Substitutions in a minibinder against a Psychrobacter DUF7673 family protein

The target is a DUF7673 family protein from an unclassified Psychrobacter.

Target sequence: MRNDIEHTVERKNGKTVLKVGEYNVSWSTADDADLEQEYIDEYLDMQRRELFYNSQSFIDEFNKHLETAILATRGGNSAAGTIADALLSLYNGNHYKANLSGWYNLDSTNRAALLFVLEHQTANNRKDIDLYLPQYQADFDRMKKERSSDD

Starting binder sequence: SKRNERLRIVMGFQRRVQFLPLSQLEDAVDEFFAAFFADEDDDDELLREDAKNAIEAVISILEKAGRFEKAEELRKKARKYGLDV

Co-folded model of the target and the binder:
């Protein structure tokens, strides 16, 4: 089932066109055929990952772990702060910094949820971390106030 | 070669923007312009067309997301570099 995405490659008039389903991407034909094959292989691999990340089963699982992490930020303890900093760093790493040593204080459920979120948000997502579960926007607004850069 | 370096820049940009959150597209576009137009001594028309097409794809992403002010800002930036978008 991890077989190659069906595609075609055509070379005409100095252009290379990669067609994948209904989508086209094109570029000026490279002198180096290995360069083009490397790009084609990387592009197809990213398309396979996009199909996985757009699947309903993945979305449900990601949102479950993200919800677990968001709810854990409601606590008044250092673990809640550690999780909030990690989530906010995915939102804006210039203002918010994750504290990796604080992970010693996470229980296994929250640590697993946070690990899942970090792994997959950084791998292949086009949505900001606060947009997956808009019902929790108030939690992100609260976290932003509590974890501001003057802390 | 210089052509291969510029081609890698635009191909990498085309791939990268497909998977970035909307909030990070502006930085990626700025990095692309800085890298792709860093060298003034070669004006390859086919590579400039590749850059134009890549920027048009980002504009399409922004417009589909309803970010029309950001899309217009990107058009103005691209025109400053001579891309007719």
């Amino acid at each position: 089932m991890r077989n190659d995405i069906e595609h075609t490659v055509e070379r005409k008039n100095g252009k290379t066109v990669l067609k994948v389903g209904e989508y086209n991407v094109s570029w000026s034909t490279a002198d180096d055929a290995d360069l083009e094959q490397e790009y084609i292989d990387e592009y197809l691999d990213m398309q396979r990952r996009e199909l996985f990340y757009n699947s309903q089963s993945f979305i449900d699982e990601f949102n479950k772990h993200l919800e677990t992490a968001i709810l854990a930020t409601r606590g008044g303890n250092s673990a809640a702060g550690t999780i909030a900093d990690a989530l906010l760093s995915l939102y804006n790493g210039n203002h918010y910094k994750a504290n990796l040593s604080g992970w010693y204080n996470l229980d296994s459920t929250n640590r697993a949820a946070l690990l899942f979120v970090l792994e997959h948000q950084t791998a292949n997502n086009r949505k900001d971390i606060d947009l997956y579960l808009p019902q929790y926007q108030a939690d992100f607004d609260r976290m932003k106030k509590e974890r501001s850069s003057d802390d | 070669s210089k052509r291969n370096e510029r081609l890698r820049i635009v191909m990498g940009f085309q791939r990268r923007v497909q998977f970035l959150p909307l909030s990070q597209l502006e930085d990626a576009v700025d990095e692309f312009f800085a890298a792709f137009f860093a060298d003034e001594d070669d004006d390859d028309e086919l590579l400039r067309e590749d850059a134009k097409n890549a920027i048009e794809a980002v504009i399409s992403i922004l417009e589909k997301a309803g970010r029309f002010e950001k899309a217009e800002e990107l058009r103005k930036k691209a025109r400053k570099y001579g891309l007719d978008v």

All structures and binding effects here are computed rather than measured, and may be mistaken.

Step 1. Asp50His, in binder helix 3, lowers predicted affinity. Asp50 forms a salt bridge with target Lys15, lies against Trp27 and hydrogen-bonds to both the side chain and backbone of Ser28. The variant cannot be placed reliably on the target, probably because histidine lacks the negative charge and compact pair of acceptor oxygens that suit this site. The starting design remains the parent.

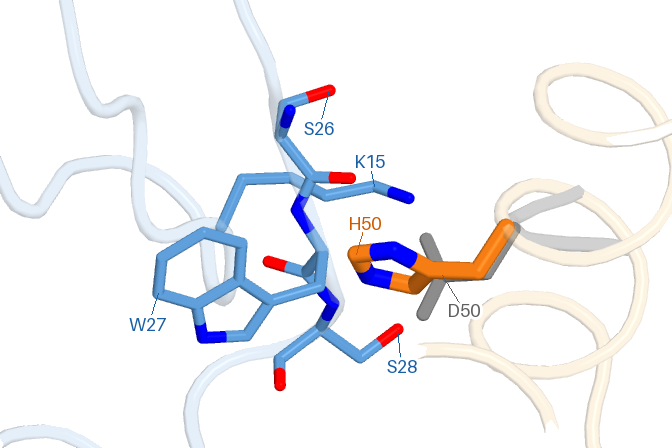
Asp50His laid onto the parent's pose, with the old side chain gray, the new one orange and target Lys15, Ser26, Trp27 and Ser28 blue. Dashes in these pictures mark polar contacts in a single prediction; some don't hold up in repeat predictions, and the text doesn't count them.

Step 2. Leu46Met, in helix 3, leaves predicted affinity about the same and is not kept. A backbone hydrogen bond to target Ser28 gives way to methionine contacts with target Gly14 and Lys15, while binder Phe19 and Ser23 lose touch with target Glu50 and Asp128, respectively. Gains and losses may cancel.

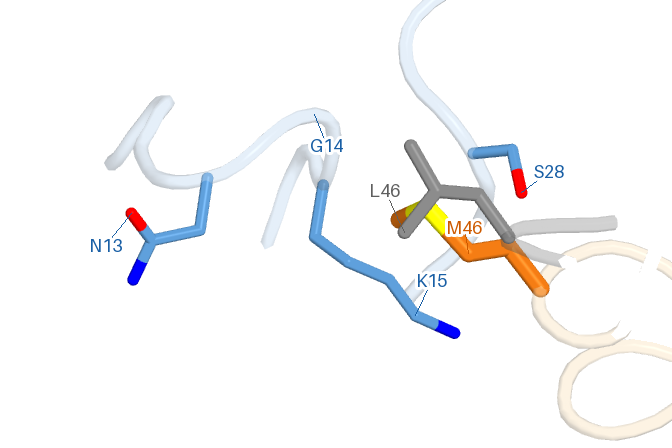
Leu46Met beside target Gly14, Lys15 and Ser28.

Step 3. With Arg3Ser and Arg15His, both in helix 1, predicted affinity is lower. In the parent, Arg3 hydrogen-bonds to the backbone of target Thr29, and binder Arg15 rests on target Tyr39, Glu42 and Met46, pairing its charge with Glu42. The shorter replacements may not reproduce these interactions, but no dependable pose emerges and their effects cannot be separated. Both are dropped.

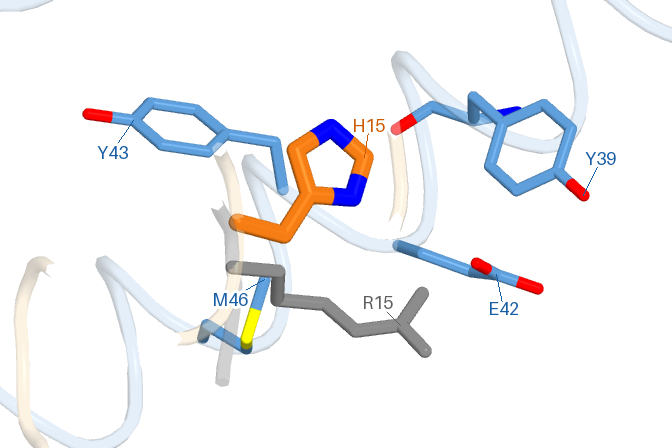
Arg15His with target Tyr39, Glu42, Tyr43 and Met46.

Step 4. Leu7Val in helix 1 and Leu46Phe in helix 3 together lower predicted affinity and are discarded. Leu7 makes nonpolar contact with target Trp27 and Ala30, and the Leu46 backbone bonds to target Ser28. The variant's placement is uncertain. Valine may be too short to reach its partners, or the phenyl ring may crowd the target strand.

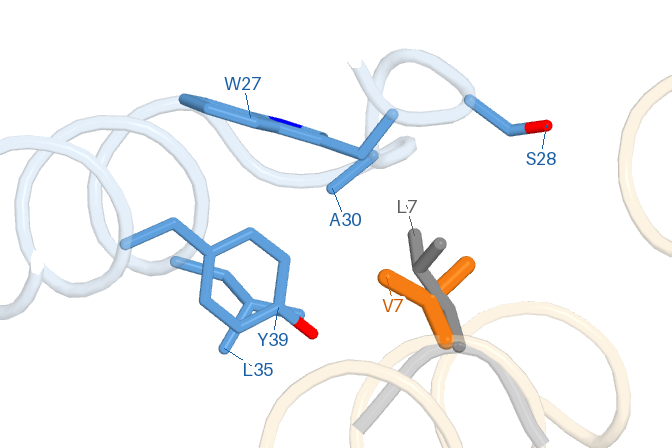
Leu7Val near target Trp27, Ala30, Leu35 and Tyr39.

Step 5. Leu20Ile, in the loop after helix 1, and Asn53Glu, in helix 3, leave predicted affinity essentially unchanged. Position 20 loses only a marginal approach to target Asn125 and Arg126. Where Asn53 grazed target Ser26, glutamate hydrogen-bonds to it and forms a salt bridge with Lys15, but binder Phe19 loses target Glu50. An exposed ion pair may repay little more than the cost of shedding water. The parent is retained.

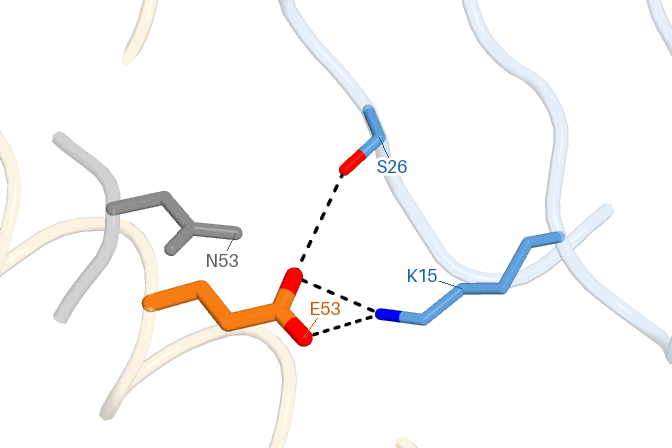
Asn53Glu with target Lys15 and Ser26.

Step 6. Arg3Gln and Gln14Val, both in helix 1, give much higher predicted affinity, and this variant becomes the parent. Position 3 trades its hydrogen bond to the target Thr29 backbone for one to the Ser28 backbone, and lies against Ser28 and Ala30. Position 14 gives up a bond to the target Ser26 backbone for nonpolar contact with Met46. The binder shifts, so that its Ser1 bonds to target Asp31 and its Asn4 to the backbone of Asp31 and Asp32, although its Met11 leaves target Trp27. A small hydrophobic residue at 14 may let the helix seat better, but neither substitution is tested alone.

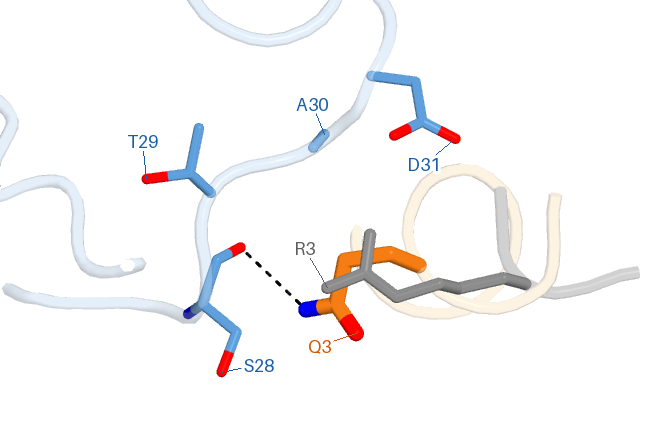
Arg3Gln with target Ser28, Thr29, Ala30 and Asp31.

Step 7. Predicted affinity is little changed by Asn4Val and Leu20Glu, which are not adopted. Valine keeps the contact with target Leu35 but cannot make the asparagine's hydrogen bonds to the Asp31 and Asp32 backbone. Glu20 has no lasting partner. In a shifted pose, binder Arg8 gains target Tyr39 and binder Met11 gains target Trp27 and Tyr43, which may offset the losses.

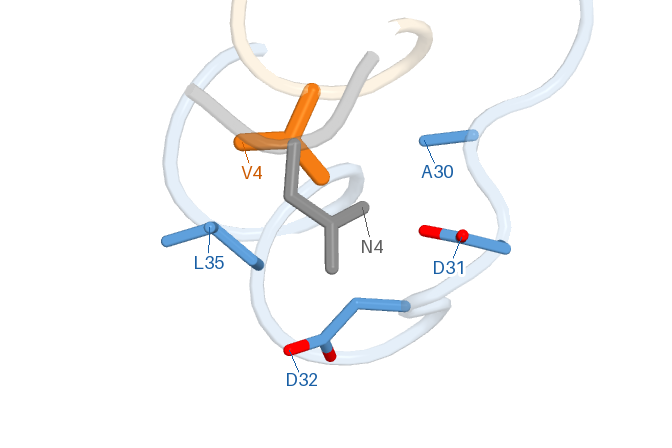
Asn4Val with target Asp31, Asp32 and Leu35.

Step 8. Leu7Gln with Leu62Val makes predicted affinity much lower, and the parent stands. Leu7 now sits among target Trp27, Leu35, Glu36 and Tyr39, while Leu62, in helix 3, touches target Glu50. The variant has no trustworthy pose. A polar amide in the largely hydrophobic site around Leu7 is a plausible cause, though shortening residue 62 could also contribute.

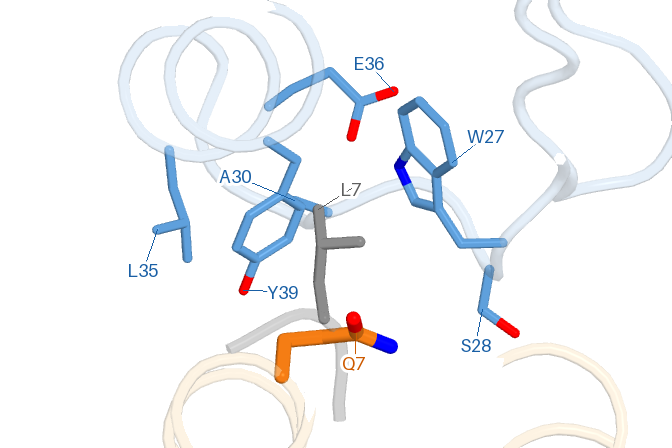
Leu7Gln among target Trp27, Leu35, Glu36 and Tyr39.

Step 9. Gln3Trp has little effect on predicted affinity and is not kept. The indole rests on target Ser28, but the glutamine's hydrogen bond and Ala30 contact disappear, as does the contact between binder Leu62 and target Glu50. This position near the binder's N terminus appears to tolerate bulk without profiting from it.

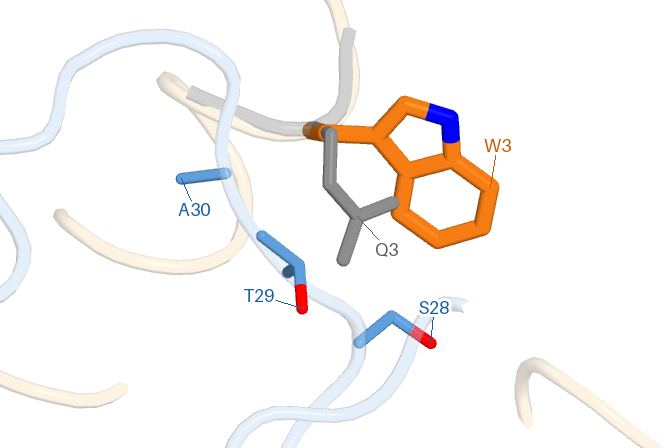
Gln3Trp beside target Ser28, Thr29 and Ala30.

Step 10. Lys70Ile, in helix 4, leaves predicted affinity about level, so the parent is unchanged. Lysine only brushes target Asn125, and isoleucine makes no persistent contact. Elsewhere, binder Phe19 gains target Arg49 while binder Ala57 loses target Tyr43, among other exchanges. Position 70 seems peripheral in this pose.

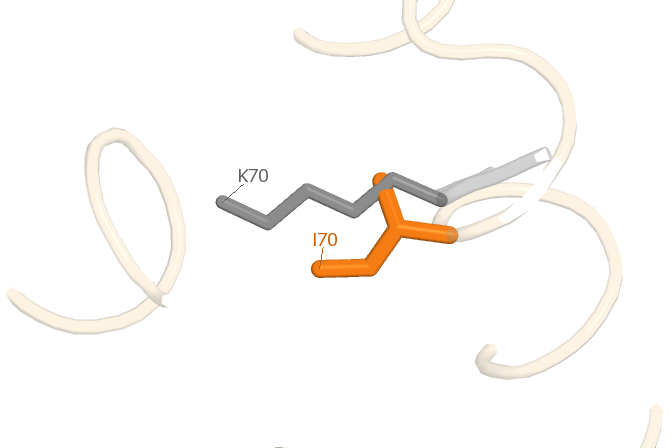
Lys70Ile, with the old binder laid onto the new pose and no target residue close enough to draw.

Step 11. Leu20Phe and Leu46Ile bring no appreciable change in predicted affinity and are set aside. Phe20, like leucine, only skims target Asn125. Leu46 has no stable partner in this parent, and isoleucine scarcely reaches target Ser28. Both side chains probably lie too far out for their shape to matter much here.

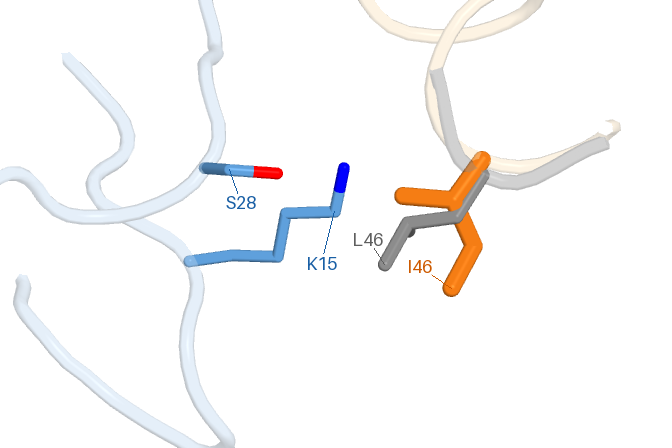
Leu46Ile near target Lys15 and Ser28.

Step 12. With Leu62Phe alone, predicted affinity is much lower, and leucine is retained. Phenylalanine loses the contact with target Glu50, and the binder moves, drawing its Leu7 away from target Leu35 and Glu36. The Glu50 contact also vanishes in steps 9 and 11 at no evident cost, so it is unlikely to explain the drop. The larger ring may instead disturb how the binder's own helices fit together.

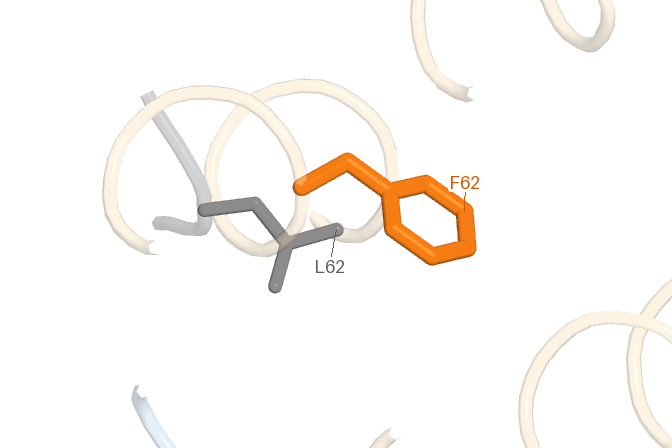
Leu62Phe, with the old binder laid onto the new pose and no target residue within drawing range.

Step 13. Gln18Phe, in helix 1, raises predicted affinity and is carried into the new parent. Glutamine hydrogen-bonds to target Glu42 and Arg49 and touches Met46, whereas phenylalanine lies against Met46 and Glu50. Binder Arg15 also gains a salt bridge with target Glu38. Covering the methionine and the aliphatic part of the glutamate with a ring may be worth more than the exposed hydrogen bonds it replaces.

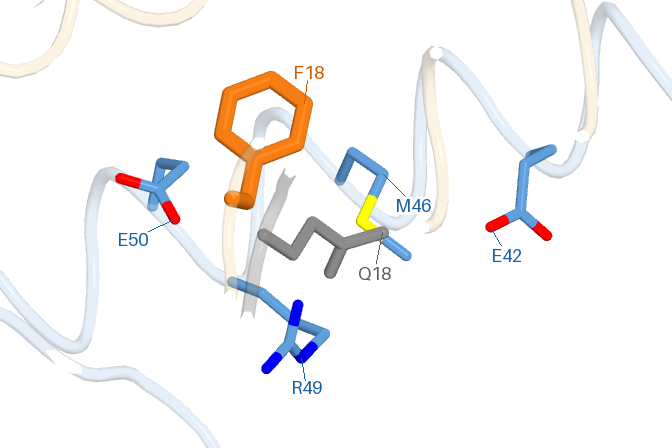
Gln18Phe with target Glu42, Met46, Arg49 and Glu50.

Step 14. Leu46Arg and Ile61Phe, both in helix 3, yield much lower predicted affinity and are discarded. Arg46 makes only glancing contact with target Ser28. Ile61 fits among target Tyr43, Met46, Gln47 and Glu50; phenylalanine reaches Tyr23 but loses Met46 and Glu50. Binder Ser60, Lys64 and Ala65 also lose contacts, suggesting that the ring props this end of the helix away. Repulsion between Arg46 and target Lys15 could contribute too.

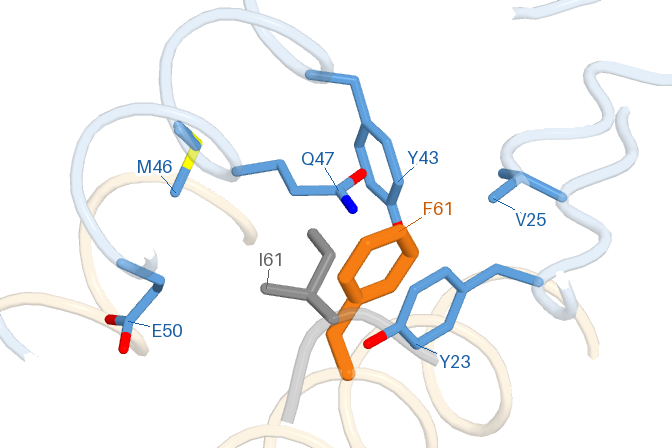
Ile61Phe among target Tyr23, Tyr43, Met46, Gln47 and Glu50.

Step 15. Predicted affinity is much lower with Ala57Val and Ile61Val, also in helix 3, and neither is kept. Val57 retains the alanine's partners, target Val25 and Tyr43, while Val61 no longer reaches target Met46. Binder Lys64 and Ala65 again part from target Gln47 and Leu51. Added bulk at 57, a gap at 61 or valine's poor helix propensity could each impair the fit.

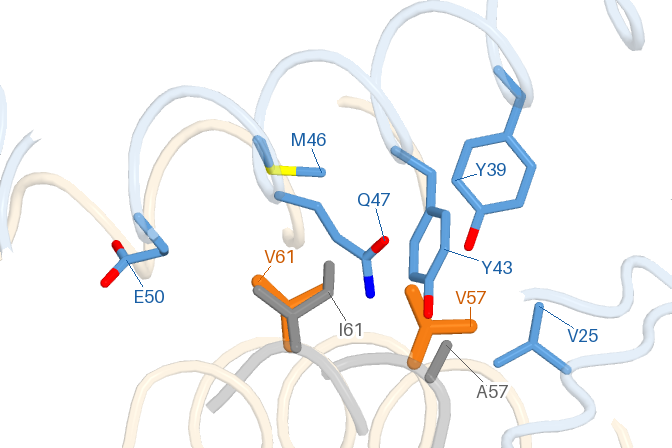
Ala57Val and Ile61Val with target Val25, Tyr43, Met46, Gln47 and Glu50.

Step 16. Ser1Gly and Val14Asp give much lower predicted affinity, leaving the parent in place. Glycine forfeits the serine's hydrogen bond to target Asp31. Val14 lightly touches target Tyr39 and Met46, whereas aspartate lies against Tyr43 in a shifted pose that separates binder Leu7 from target Trp27. Placing a carboxylate on this nonpolar surface, near several target glutamates, is the likelier cause, though it is not isolated.

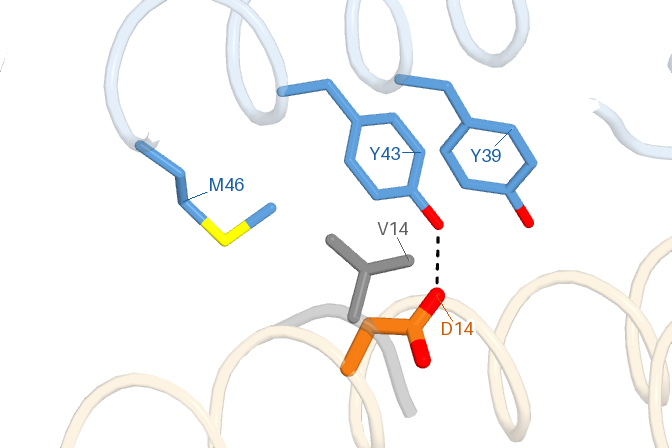
Val14Asp with target Tyr39, Tyr43 and Met46.

Step 17. Val10Leu in helix 1 and Lys64Phe in helix 3 lower predicted affinity and are dropped. Either residue at 10 contacts target Tyr39. Lys64 lies along target Tyr23, Gln47 and Leu51; phenylalanine keeps Leu51 and meets Glu22 but loses the others. A flexible, positive side chain may suit this partly acidic edge better, although an effect of Leu10 cannot be excluded.

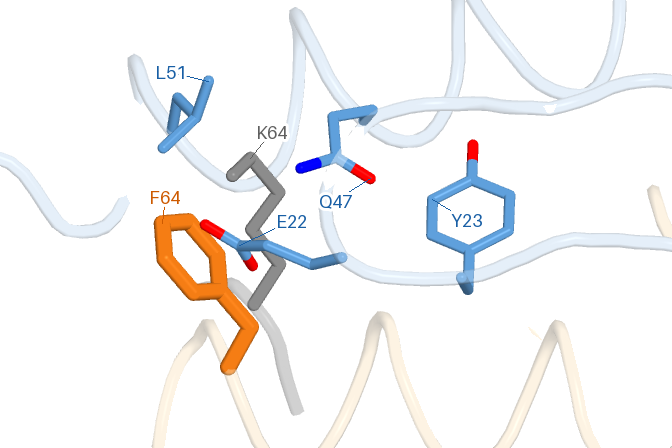
Lys64Phe with target Glu22, Tyr23, Gln47 and Leu51.

Step 18. With Arg15Asn and Phe18Gln, predicted affinity is higher, and the variant becomes the parent. Position 15 gives up salt bridges with target Glu38 and Glu42 and instead rests against Glu42 and Tyr43. The restored Gln18 keeps target Met46 but not Glu50. Binder Leu7, Arg8 and Met11 gain target Ala30, Tyr39 and Val25, respectively. This design differs from the step 6 parent only by Arg15Asn, so asparagine accounts for the gain over that design, perhaps by letting helix 1 settle more closely.

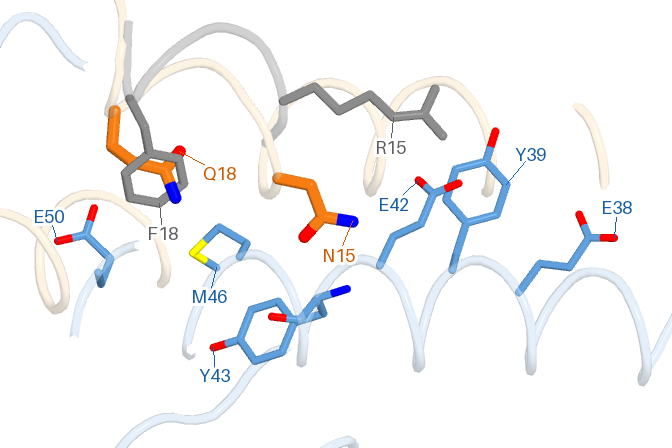
Arg15Asn and Phe18Gln with target Glu38, Glu42, Tyr43, Met46 and Glu50.

Step 19. Asn15His and Pro21Asp result in much lower predicted affinity and are not adopted. Histidine hydrogen-bonds to target Glu42 but leaves Tyr43, and aspartate, in the loop after helix 1, loses the proline's contact with target Asn125. The binder shifts, undoing the contacts that its Leu7, Arg8 and Met11 gained in step 18. The imidazole may fit poorly, or the loop may need proline's rigidity.

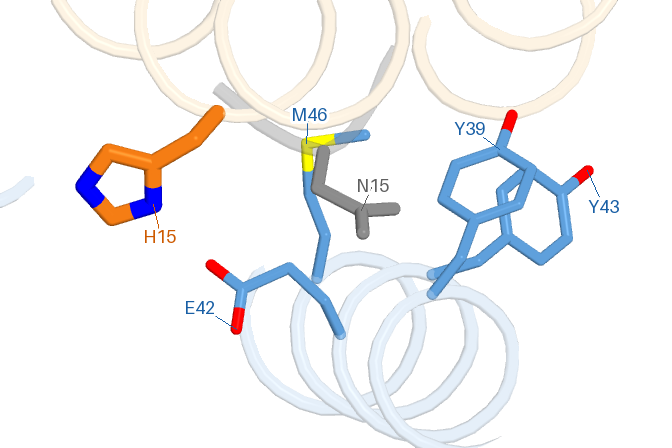
Asn15His with target Tyr39, Glu42, Tyr43 and Met46.

The best design overall is that of step 18, carrying Arg3Gln, Gln14Val and Arg15Asn. Its predicted affinity is much higher than that of the starting design, and its interface is modelled with confidence.

Final binder sequence: SKQNERLRIVMGFVNRVQFLPLSQLEDAVDEFFAAFFADEDDDDELLREDAKNAIEAVISILEKAGRFEKAEELRKKARKYGLDV

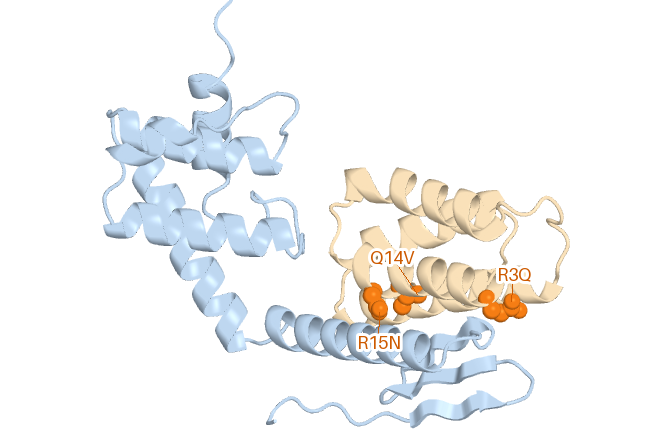
The final complex, with the target pale blue, the binder pale orange and side chains that differ from the start as orange spheres.

Against this target, the predictions favor a nonpolar face on binder helix 1, with Leu7, Met11 and a small hydrophobic residue at 14 covering target Val25, Trp27, Leu35, Tyr39 and Tyr43. Compact, neutral asparagine is preferred at binder position 15, even at the cost of salt bridges. Binder Gln18 and Phe19 cover target Met46; phenylalanine at 18 helps alongside Arg15 but is untested with Asn15. On helix 3, the predictions favor an aspartate at 50 facing target Lys15 and Ser28, and the retention of Ala57, Ile61, Leu62 and Lys64, the last pairing with target Glu22. Binder positions 3, 4, 20, 46 and 70 accept some substitutions without benefit.

The clearest changes to avoid are histidine at binder position 50 and phenylalanine at 62, each unfavorable alone. Paired substitutions also argue, less directly, against a shorter or polar residue at 7, aspartate at 14, histidine at 15, loss of Pro21 and resizing at 57 or 61. Overall, the predictions favor closely fitting helices over added polar contacts at the rim.